Fitting a nanobody to a VOC domain-containing protein

An arginine stands out on one face of the target, a VOC domain-containing protein. Its long, positively charged side chain rises from a strand near a glutamate and a patch of hydrophobic residues. Here a nanobody directed at that face is changed one mutation at a time, and each candidate is compared with the best design so far, called the template. All structures and outcomes reflect a computed view of the interface, and none is a laboratory measurement.

Target sequence: MKILQTLSRLYVNDLTSALEFHEELLGSPAAMRFKIPQIGLELAQIENILLIAGSDEALKPFRSTQATFLVDSLDEFKAYLEEKGAEILRGPNKVPTGKNMTVKHPDGSIVEYVEHSNRPENKK

Starting nanobody: QVKLQQSGGGLVQPGGSLRLSCAASESIGSLSVMGWYRQAPGNQRELVATITSDGSTNYADSVKGRFTISRDNAKNTVYLQMNNLEPGDTAVYYCNLDLTAVPLLSAPYWGQGTQVTVSS

Computed backbone of the complex, before any changes:
């Protein structure tokens, strides 16, 4: 049971300007960029930053979630978190990229947990 | 701007049946999970059932064999058939839709809630 990466969520209204700023600040290009026109959002990952861009209305359902944790096993984390008094707010849900869930920790913080599918496996 | 409109619910005697419906206002992408959660007064919201766009289902143990979730992808609608209702099923039922084809972000949309009351 291992957290592979933690991502801080930054909610912004314009991805282009925020991306230029953060790429220069961190000295790295975005590792991933993705558009979700159905809900009016765009997102980009730069190292440990997840930029989530859209109108204030489009962002509203997401603003309470404070971080995204990439994990090796979602099911093991679910069992552990429930034993520690956390509340599973949503999921687990299976998706083409793997599995995800939203968790309220005992301290009230809200985090999305994501397990990526390795099919085909990322080979080194 | 995804909106979920719920219908159904009401008062029913123990052993009775109800059917809940929830329609999404927008055509959602090829991968979404729809579902039902419920909350009784003084309790946390709990999962009842989920269904993926390809039809895979998941049920809470407390409702297995009594409740059936189904969806009509052409109408962006999810249904919950509730049979053999018990007083313990009394709660506000919330429809949920997640657009989960996004690699690092889910889209948790909720319906307005529908009261179900099981009372003699």
């Amino acid at each position: 049971m291992k957290i592979l990466q933690t991502l801080s969520r930054l909610y912004v209204n314009d991805l282009t300007s925020a991306l230029e700023f953060h790429e220069e600040l961190l000295g790295s290009p975005a590792a991933m960029r993705f558009k979700i026109p159905q809900i009016g959002l765009e997102l980009a990952q730069i190292e440990n930053i997840l930029l989530i861009a859209g109108s204030d209305e489009a962002l509203k359902p997401f603003r309470s979630t404070q971080a995204t944790f990439l994990v090796d096993s979602l099911d093991e984390f679910k069992a552990y978190l429930e034993e520690k008094g956390a509340e599973i707010l949503r999921g687990p849900n299976k998706v083409p990229t793997g599995k995800n869930m939203t968790v309220k920790h005992p301290d009230g913080s809200i985090v999305e947990y994501v397990e990526h599918s390795n099919r085909p496996e990322n080979k080194k | 701007q995804v909106k979920l409109q719920q219908s159904g619910g009401g008062l029913v005697q123990p052993g009775g049946s109800l059917r809940l419906s929830c329609a999404a206002s927008e055509s959602i992408g090829s991968l979404s999970v729809m579902g039902w959660y419920r909350q009784a007064p003084g309790n946390q919201r709990e999962l009842v059932a989920t269904i993926t766009s390809d039809g895979s289902t998941n049920y809470a143990d407390s409702v297995k064999g009594r409740f059936t979730i189904s969806r009509d992808n052409a109408k962006n609608t999810v249904y919950l058939q509730m049979n053999n209702l018990e007083p313990g099923d009394t709660a506000v039922y919330y429809c949920n839709l997640d657009l989960t084809a996004v690699p690092l972000l889910s889209a948790p949309y909720w319906g307005q809630g529908t009261q179900v009351t099981v009372s003699s």

Residues are numbered sequentially along each chain, without an antibody numbering scheme. The nanobody makes most of its initial contacts through its third complementarity-determining region, CDR3. Its Asp98 and Ser106 meet the arginine, target Arg90, while its residues 102 to 105 lie against the hydrophobic strands.

The first candidate carries Tyr109Thr and is predicted to bind worse. In the template, this CDR3 tyrosine rests against target Ile39 and Pro61. Threonine is probably too short to stand in for the ring, although the candidate cannot be placed reliably on the target, so its contacts are unknown. Tyr109 stays.

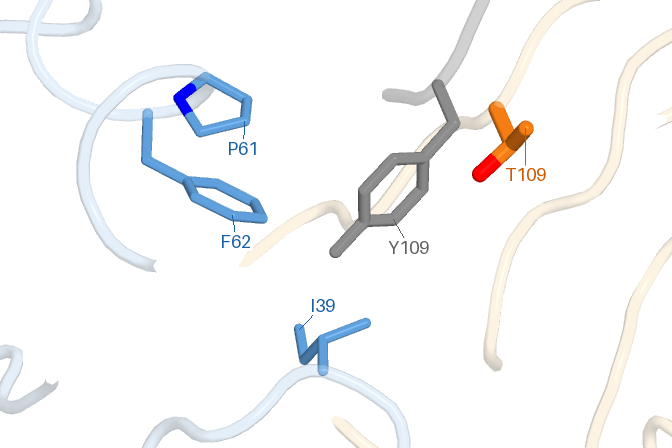
Tyr109Thr, with the old side chain in gray, the new one in orange, and target Ile39, Pro61 and Phe62 in blue. In every panel, a dashed line is a polar contact in that particular model; the text counts only contacts that most of the models share.

Leu105Met, also in CDR3, is expected to help. Leucine touches target Leu43 and Phe62; methionine keeps both and reaches Ile52 as well. Its longer, unbranched chain seems to extend farther into this hydrophobic patch. Nearby, binder Leu104 gains a backbone hydrogen bond to target Thr68, and binder Pro108 settles against target Arg90. This candidate becomes the template.

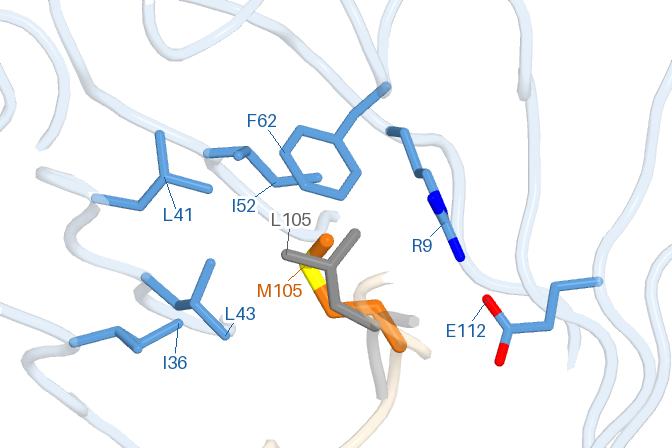
Leu105Met among target residues including Leu43, Ile52 and Phe62.

With Glu26Asn in CDR1, the ranking is essentially unchanged. Both side chains only graze target Gln38, which suggests that neither the negative charge nor the extra length of glutamate matters much at this edge of the interface. The template keeps Glu26.

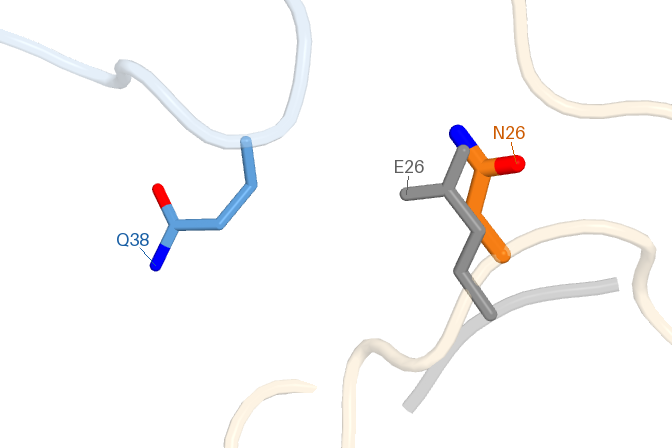
Glu26Asn beside target Gln38.

Val102Leu is expected to give a much stronger binder. In the current template, this CDR3 valine contacts only target Ile36, having lost its initial contact with Phe34. Leucine, longer by one carbon, meets both, and binder Tyr109 regains contact with target Pro61. Better coverage of the nonpolar surface is a plausible reason for the gain. Leu102 is carried forward alongside Met105.

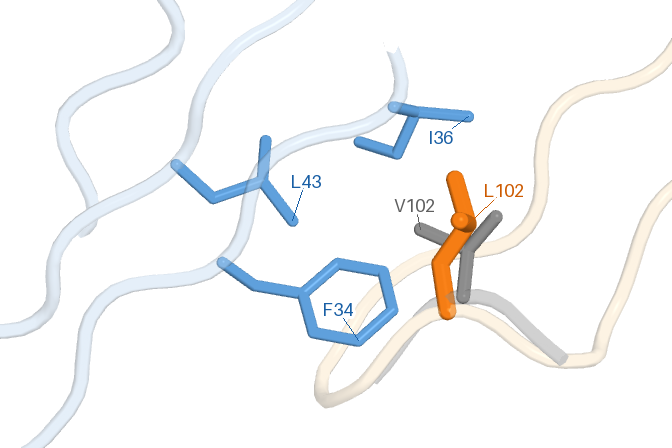
Val102Leu with target Phe34, Ile36 and Leu43.

The Leu104Ile candidate ranks far lower. This CDR3 leucine occupies a pocket lined by target Leu7, Met32, Gln45, Leu50 and Leu70. Isoleucine touches the same residues and preserves the backbone hydrogen bond to target Thr68, though neighboring binder Pro103 loses target Met32. Moving the branch closer to the backbone may disturb the fit, but the contacts do not explain so large a penalty. Leucine is retained.

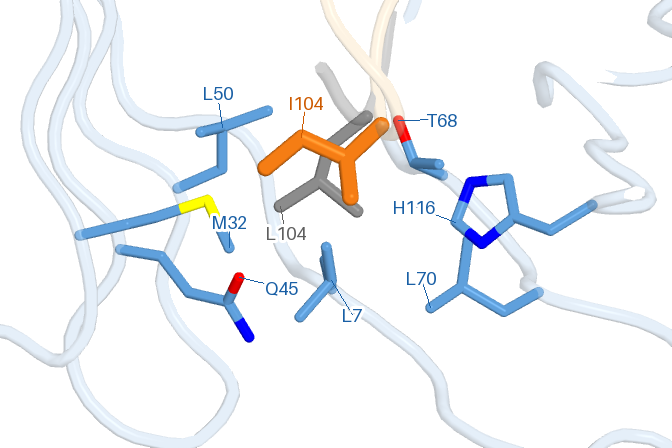
Leu104Ile surrounded by target Leu7, Met32, Gln45, Leu50, Thr68 and Leu70.

Tyr109Met makes the modelled interaction much weaker. The tyrosine now spans target Ile39 in a loop and Pro61 and Phe62 in a helix, whereas methionine holds only Ile39. A new contact between binder Val2 and target Gln38 does not make up the difference. Together with the threonine result, this suggests that a broad aromatic ring suits the position, and the template keeps it.

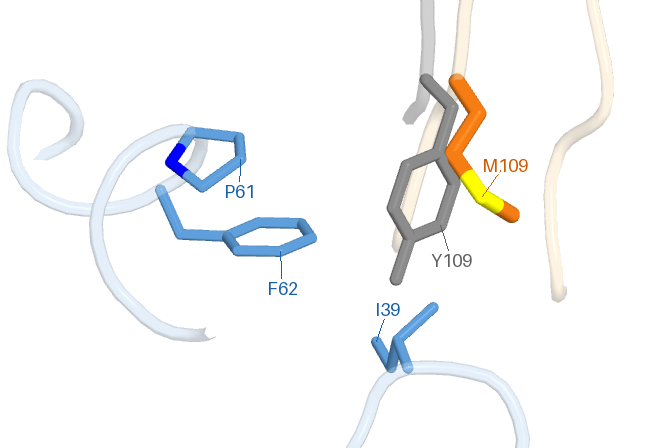
Tyr109Met next to target Ile39, Pro61 and Phe62.

Asp98Asn, near the start of CDR3, is predicted to bind far worse. Aspartate lies against target Arg90, forms a salt bridge with it, and hydrogen bonds to target Asn93. Asparagine has nearly the same shape but no charge, so loss of the salt bridge is the likely cause. No dependable structure emerges to confirm this, and the mutation is dropped.

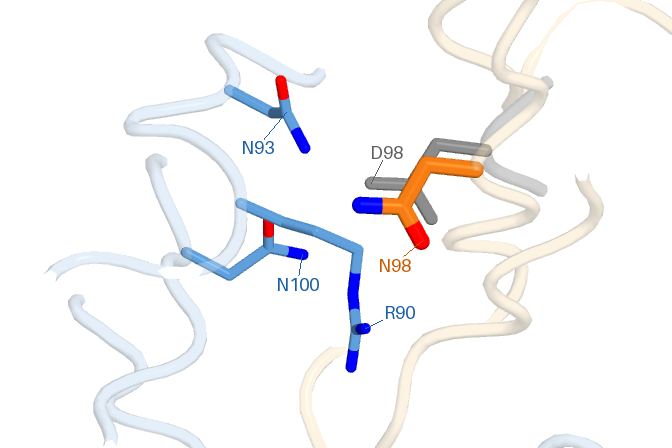
Asp98Asn with target Arg90, Asn93 and Asn100.

Ser106Glu is expected to hurt considerably. The small CDR3 serine hydrogen bonds to target Arg90 and Glu112 through its hydroxyl, and to Glu112 through its backbone. Glutamate keeps the backbone bond and gains a salt bridge to target Arg9 and a hydrogen bond to target Thr65. However, it gives up the hydroxyl's bonds and brings a negative charge close to Glu112, while binder Tyr109 loses target Pro61. Repulsion and crowding appear to outweigh the new salt bridge, and serine stays.

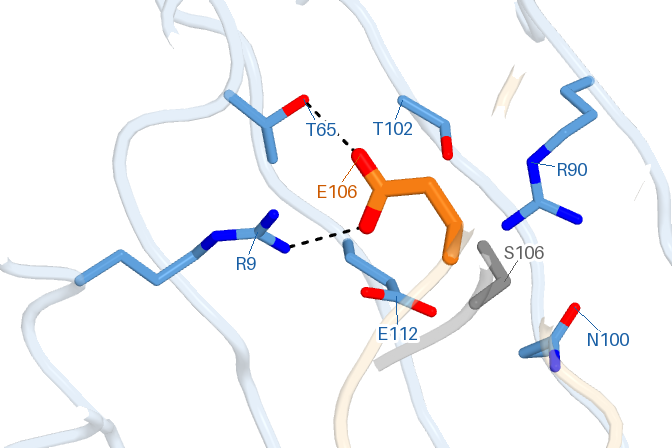
Ser106Glu among target Arg9, Thr65, Arg90 and Glu112.

The candidate with Leu104Val ranks lower than the template. Valine still touches target Leu7, Met32 and Leu50 and keeps the backbone bond to Thr68, but it no longer reaches Gln45 or Leu70. A poorer match to the pocket's shape probably accounts for the decline, despite a new contact between binder Leu31 and target Pro96. The mutation is set aside.

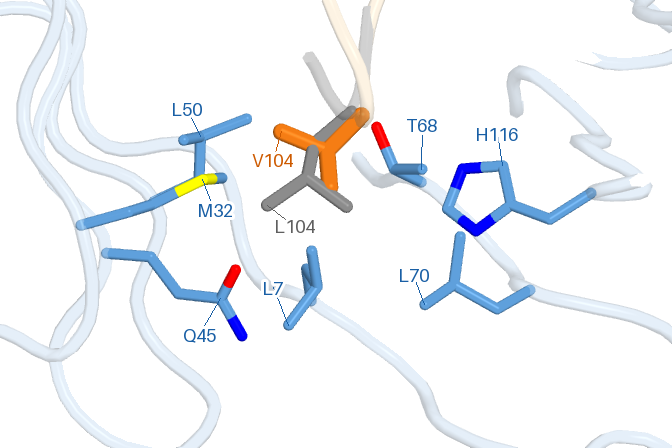
Leu104Val with target Leu7, Met32, Gln45, Leu50 and Leu70.

With Ala107Pro, the modelled interaction gets far weaker. This CDR3 alanine sits against target Phe62. Proline restricts the backbone and removes its amide hydrogen, so it may distort the loop right beside the hydrogen bonds of binder Ser106. That remains a conjecture, because the candidate's position on the target is uncertain. The template retains Ala107.

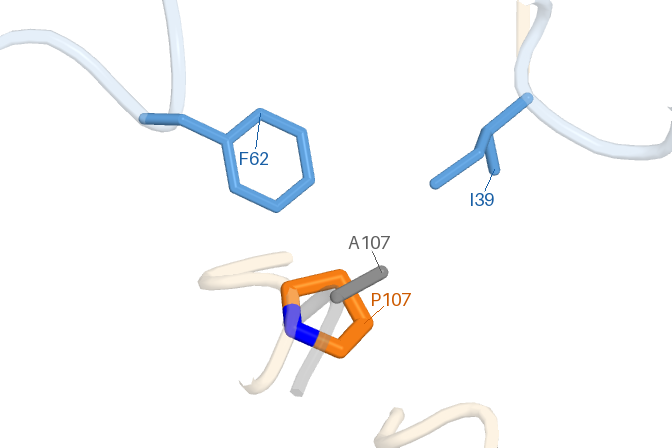
Ala107Pro next to target Ile39 and Phe62.

Leu31Phe, in CDR1, is predicted to bind better. The template's leucine has no consistent contact with the target, whereas phenylalanine lies against Val95 and Pro96 in a target loop. Aromatic rings often pack well on proline, and this one seems to add a hydrophobic foothold outside CDR3. Phe31 joins Leu102 and Met105 in the template.

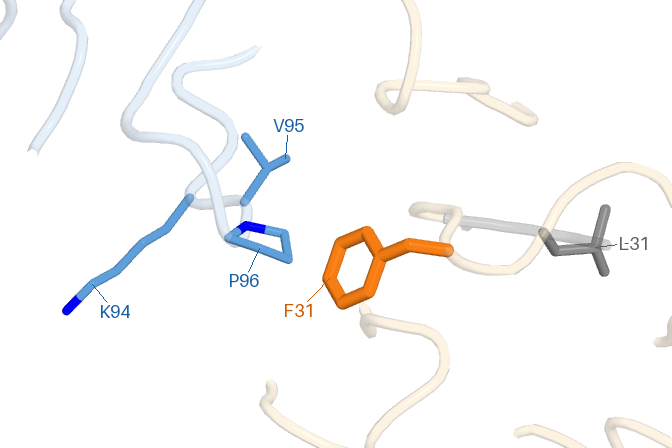
Leu31Phe near target Lys94, Val95 and Pro96, with the old binder superimposed on the new pose.

With Thr52Arg in CDR2, the nanobody is expected to be a much weaker binder. Threonine only brushes target Lys94. A long, positive arginine could crowd or repel that lysine, but the candidate's placement is too uncertain to tell. Even a position with little contact can limit which side chains are tolerated. Thr52 remains.

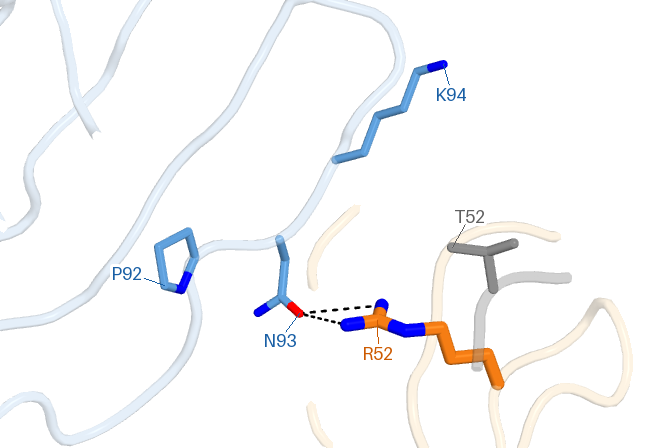
Thr52Arg beside target Pro92, Asn93 and Lys94.

Met105Trp ranks far lower. Tryptophan keeps target Leu43 and Phe62 and adds Ile36 and Leu41, but loses the contact that methionine makes with Ile52. Its neighbors change too: binder Pro103 gains a backbone hydrogen bond to target His116 but loses target Leu43, and binder Leu104 loses target Leu50. The rigid, bulky ring probably displaces the loop where the slender methionine fits. The template is unchanged.

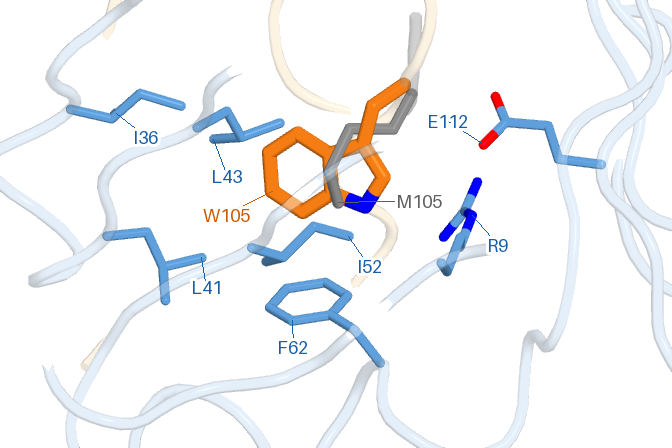
Met105Trp among target Ile36, Leu41, Leu43, Ile52 and Phe62.

Asp98Leu greatly weakens the modelled interaction. Leucine can reproduce neither the salt bridge to target Arg90 nor the side-chain hydrogen bond to target Asn93, and no reliable arrangement of the complex is found. Since polar and nonpolar neutral replacements both fare badly, the negative charge appears to be what matters. Asp98 is kept.

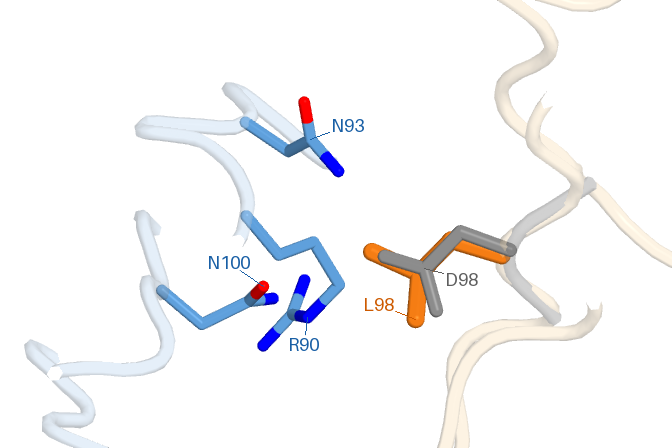
Asp98Leu near target Arg90, Asn93 and Asn100, with the candidate superimposed on the template's pose.

Ser106Thr is predicted to bind much worse. Threonine preserves all of serine's hydrogen bonds to target Arg90 and Glu112 and also presses against Asn100 and Glu112, while Leu47 in the binder's framework loses target Gly91. The contacts do not fully explain the size of the decline. With the glutamate result, it suggests a site too tight for even one extra methyl group. Ser106 stays in the template.

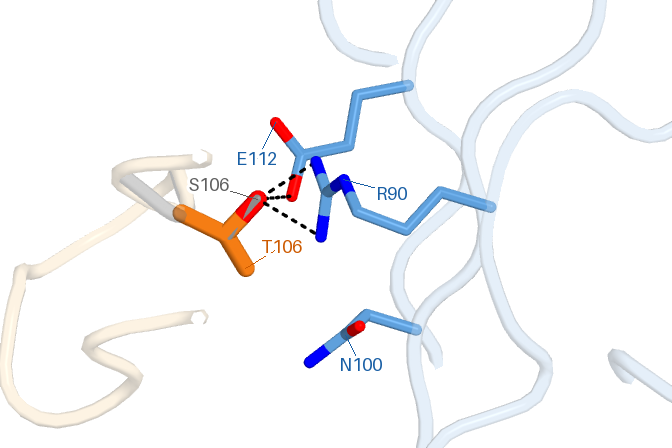
Ser106Thr with target Arg90, Asn100 and Glu112.

Leu104Ala is expected to hurt. Alanine keeps the backbone bond to target Thr68 but touches only Leu50 in the pocket, and binder Pro103 loses target Leu43. Empty space is a likely cost, yet alanine and valine are penalized less than isoleucine, which matches leucine in size. Shape therefore seems to count as well as volume, and Leu104 is retained.

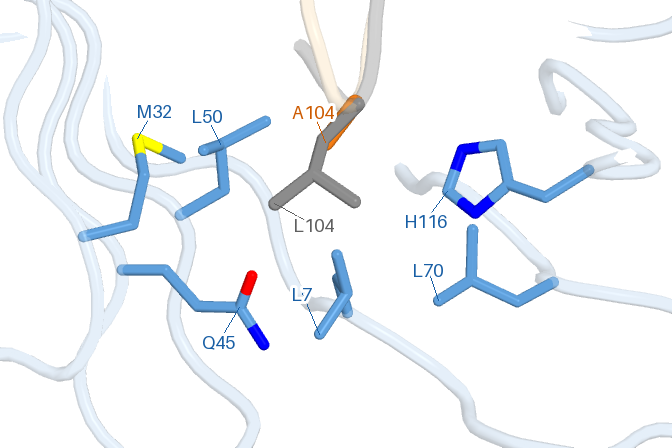
Leu104Ala among target Leu7, Met32, Gln45, Leu50 and Leu70.

The Leu102Arg candidate ranks far lower. Leucine covers target Phe34 and Ile36, neither of which offers a hydrogen bond or an opposite charge to arginine's side chain. The new contacts cannot be assigned with confidence, but added length at this position apparently helps only when it is nonpolar. The template keeps Leu102.

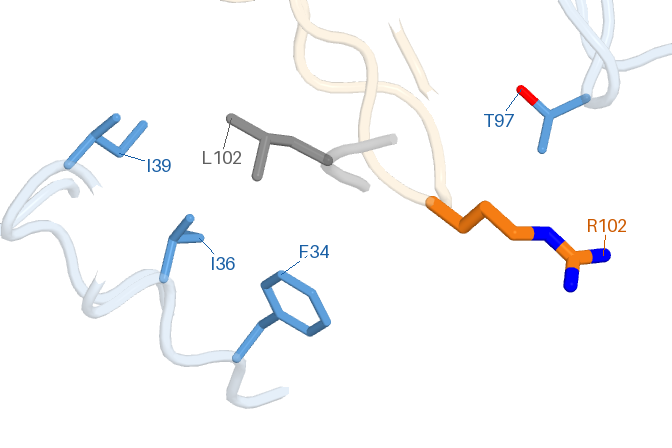
Leu102Arg near target Phe34, Ile36, Ile39 and Thr97, with the candidate superimposed on the template's pose.

The best design overall carries Leu31Phe, Val102Leu and Leu105Met. It is expected to be a much stronger binder than the starting nanobody, and its interface is predicted with confidence.

Final nanobody: QVKLQQSGGGLVQPGGSLRLSCAASESIGSFSVMGWYRQAPGNQRELVATITSDGSTNYADSVKGRFTISRDNAKNTVYLQMNNLEPGDTAVYYCNLDLTALPLMSAPYWGQGTQVTVSS

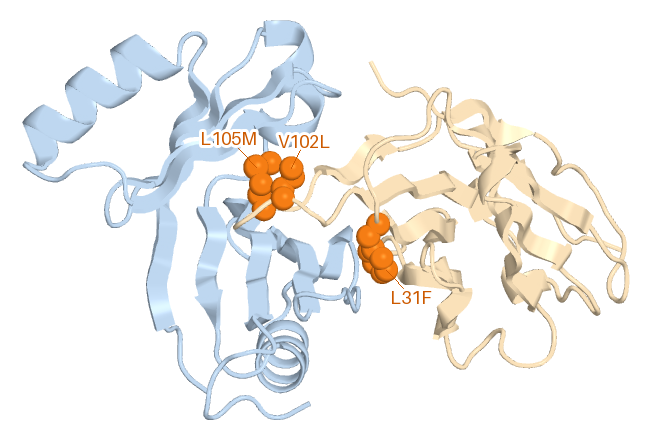
The final complex, with the target in pale blue, the nanobody in pale orange, and its Phe31, Leu102 and Met105 side chains as orange spheres.

The predictions favor a binder whose CDR3 combines precise polar contacts around target Arg90 with close packing on the hydrophobic strands. On the polar side, they favor a negatively charged aspartate at binder position 98, facing target Arg90 and Asn93, and a small serine at 106, bridging target Arg90 and Glu112. On the hydrophobic side, they favor leucine at 102 over target Phe34 and Ile36, leucine at 104 in the pocket around target Leu50, and a flexible methionine at 105 reaching target Ile52. Two aromatic rings complete the interface, binder Phe31 against target Val95 and Pro96, and binder Tyr109 against target Pro61 and Phe62.

The same predictions argue against neutralizing binder position 98, enlarging 106, or removing the ring at 109. They also disfavor a shorter or beta-branched side chain at 104, tryptophan at 105, proline at 107, and arginine at 52 or 102. What they reward is a modest increase in nonpolar reach where the target has room for it, with the polar contacts left intact.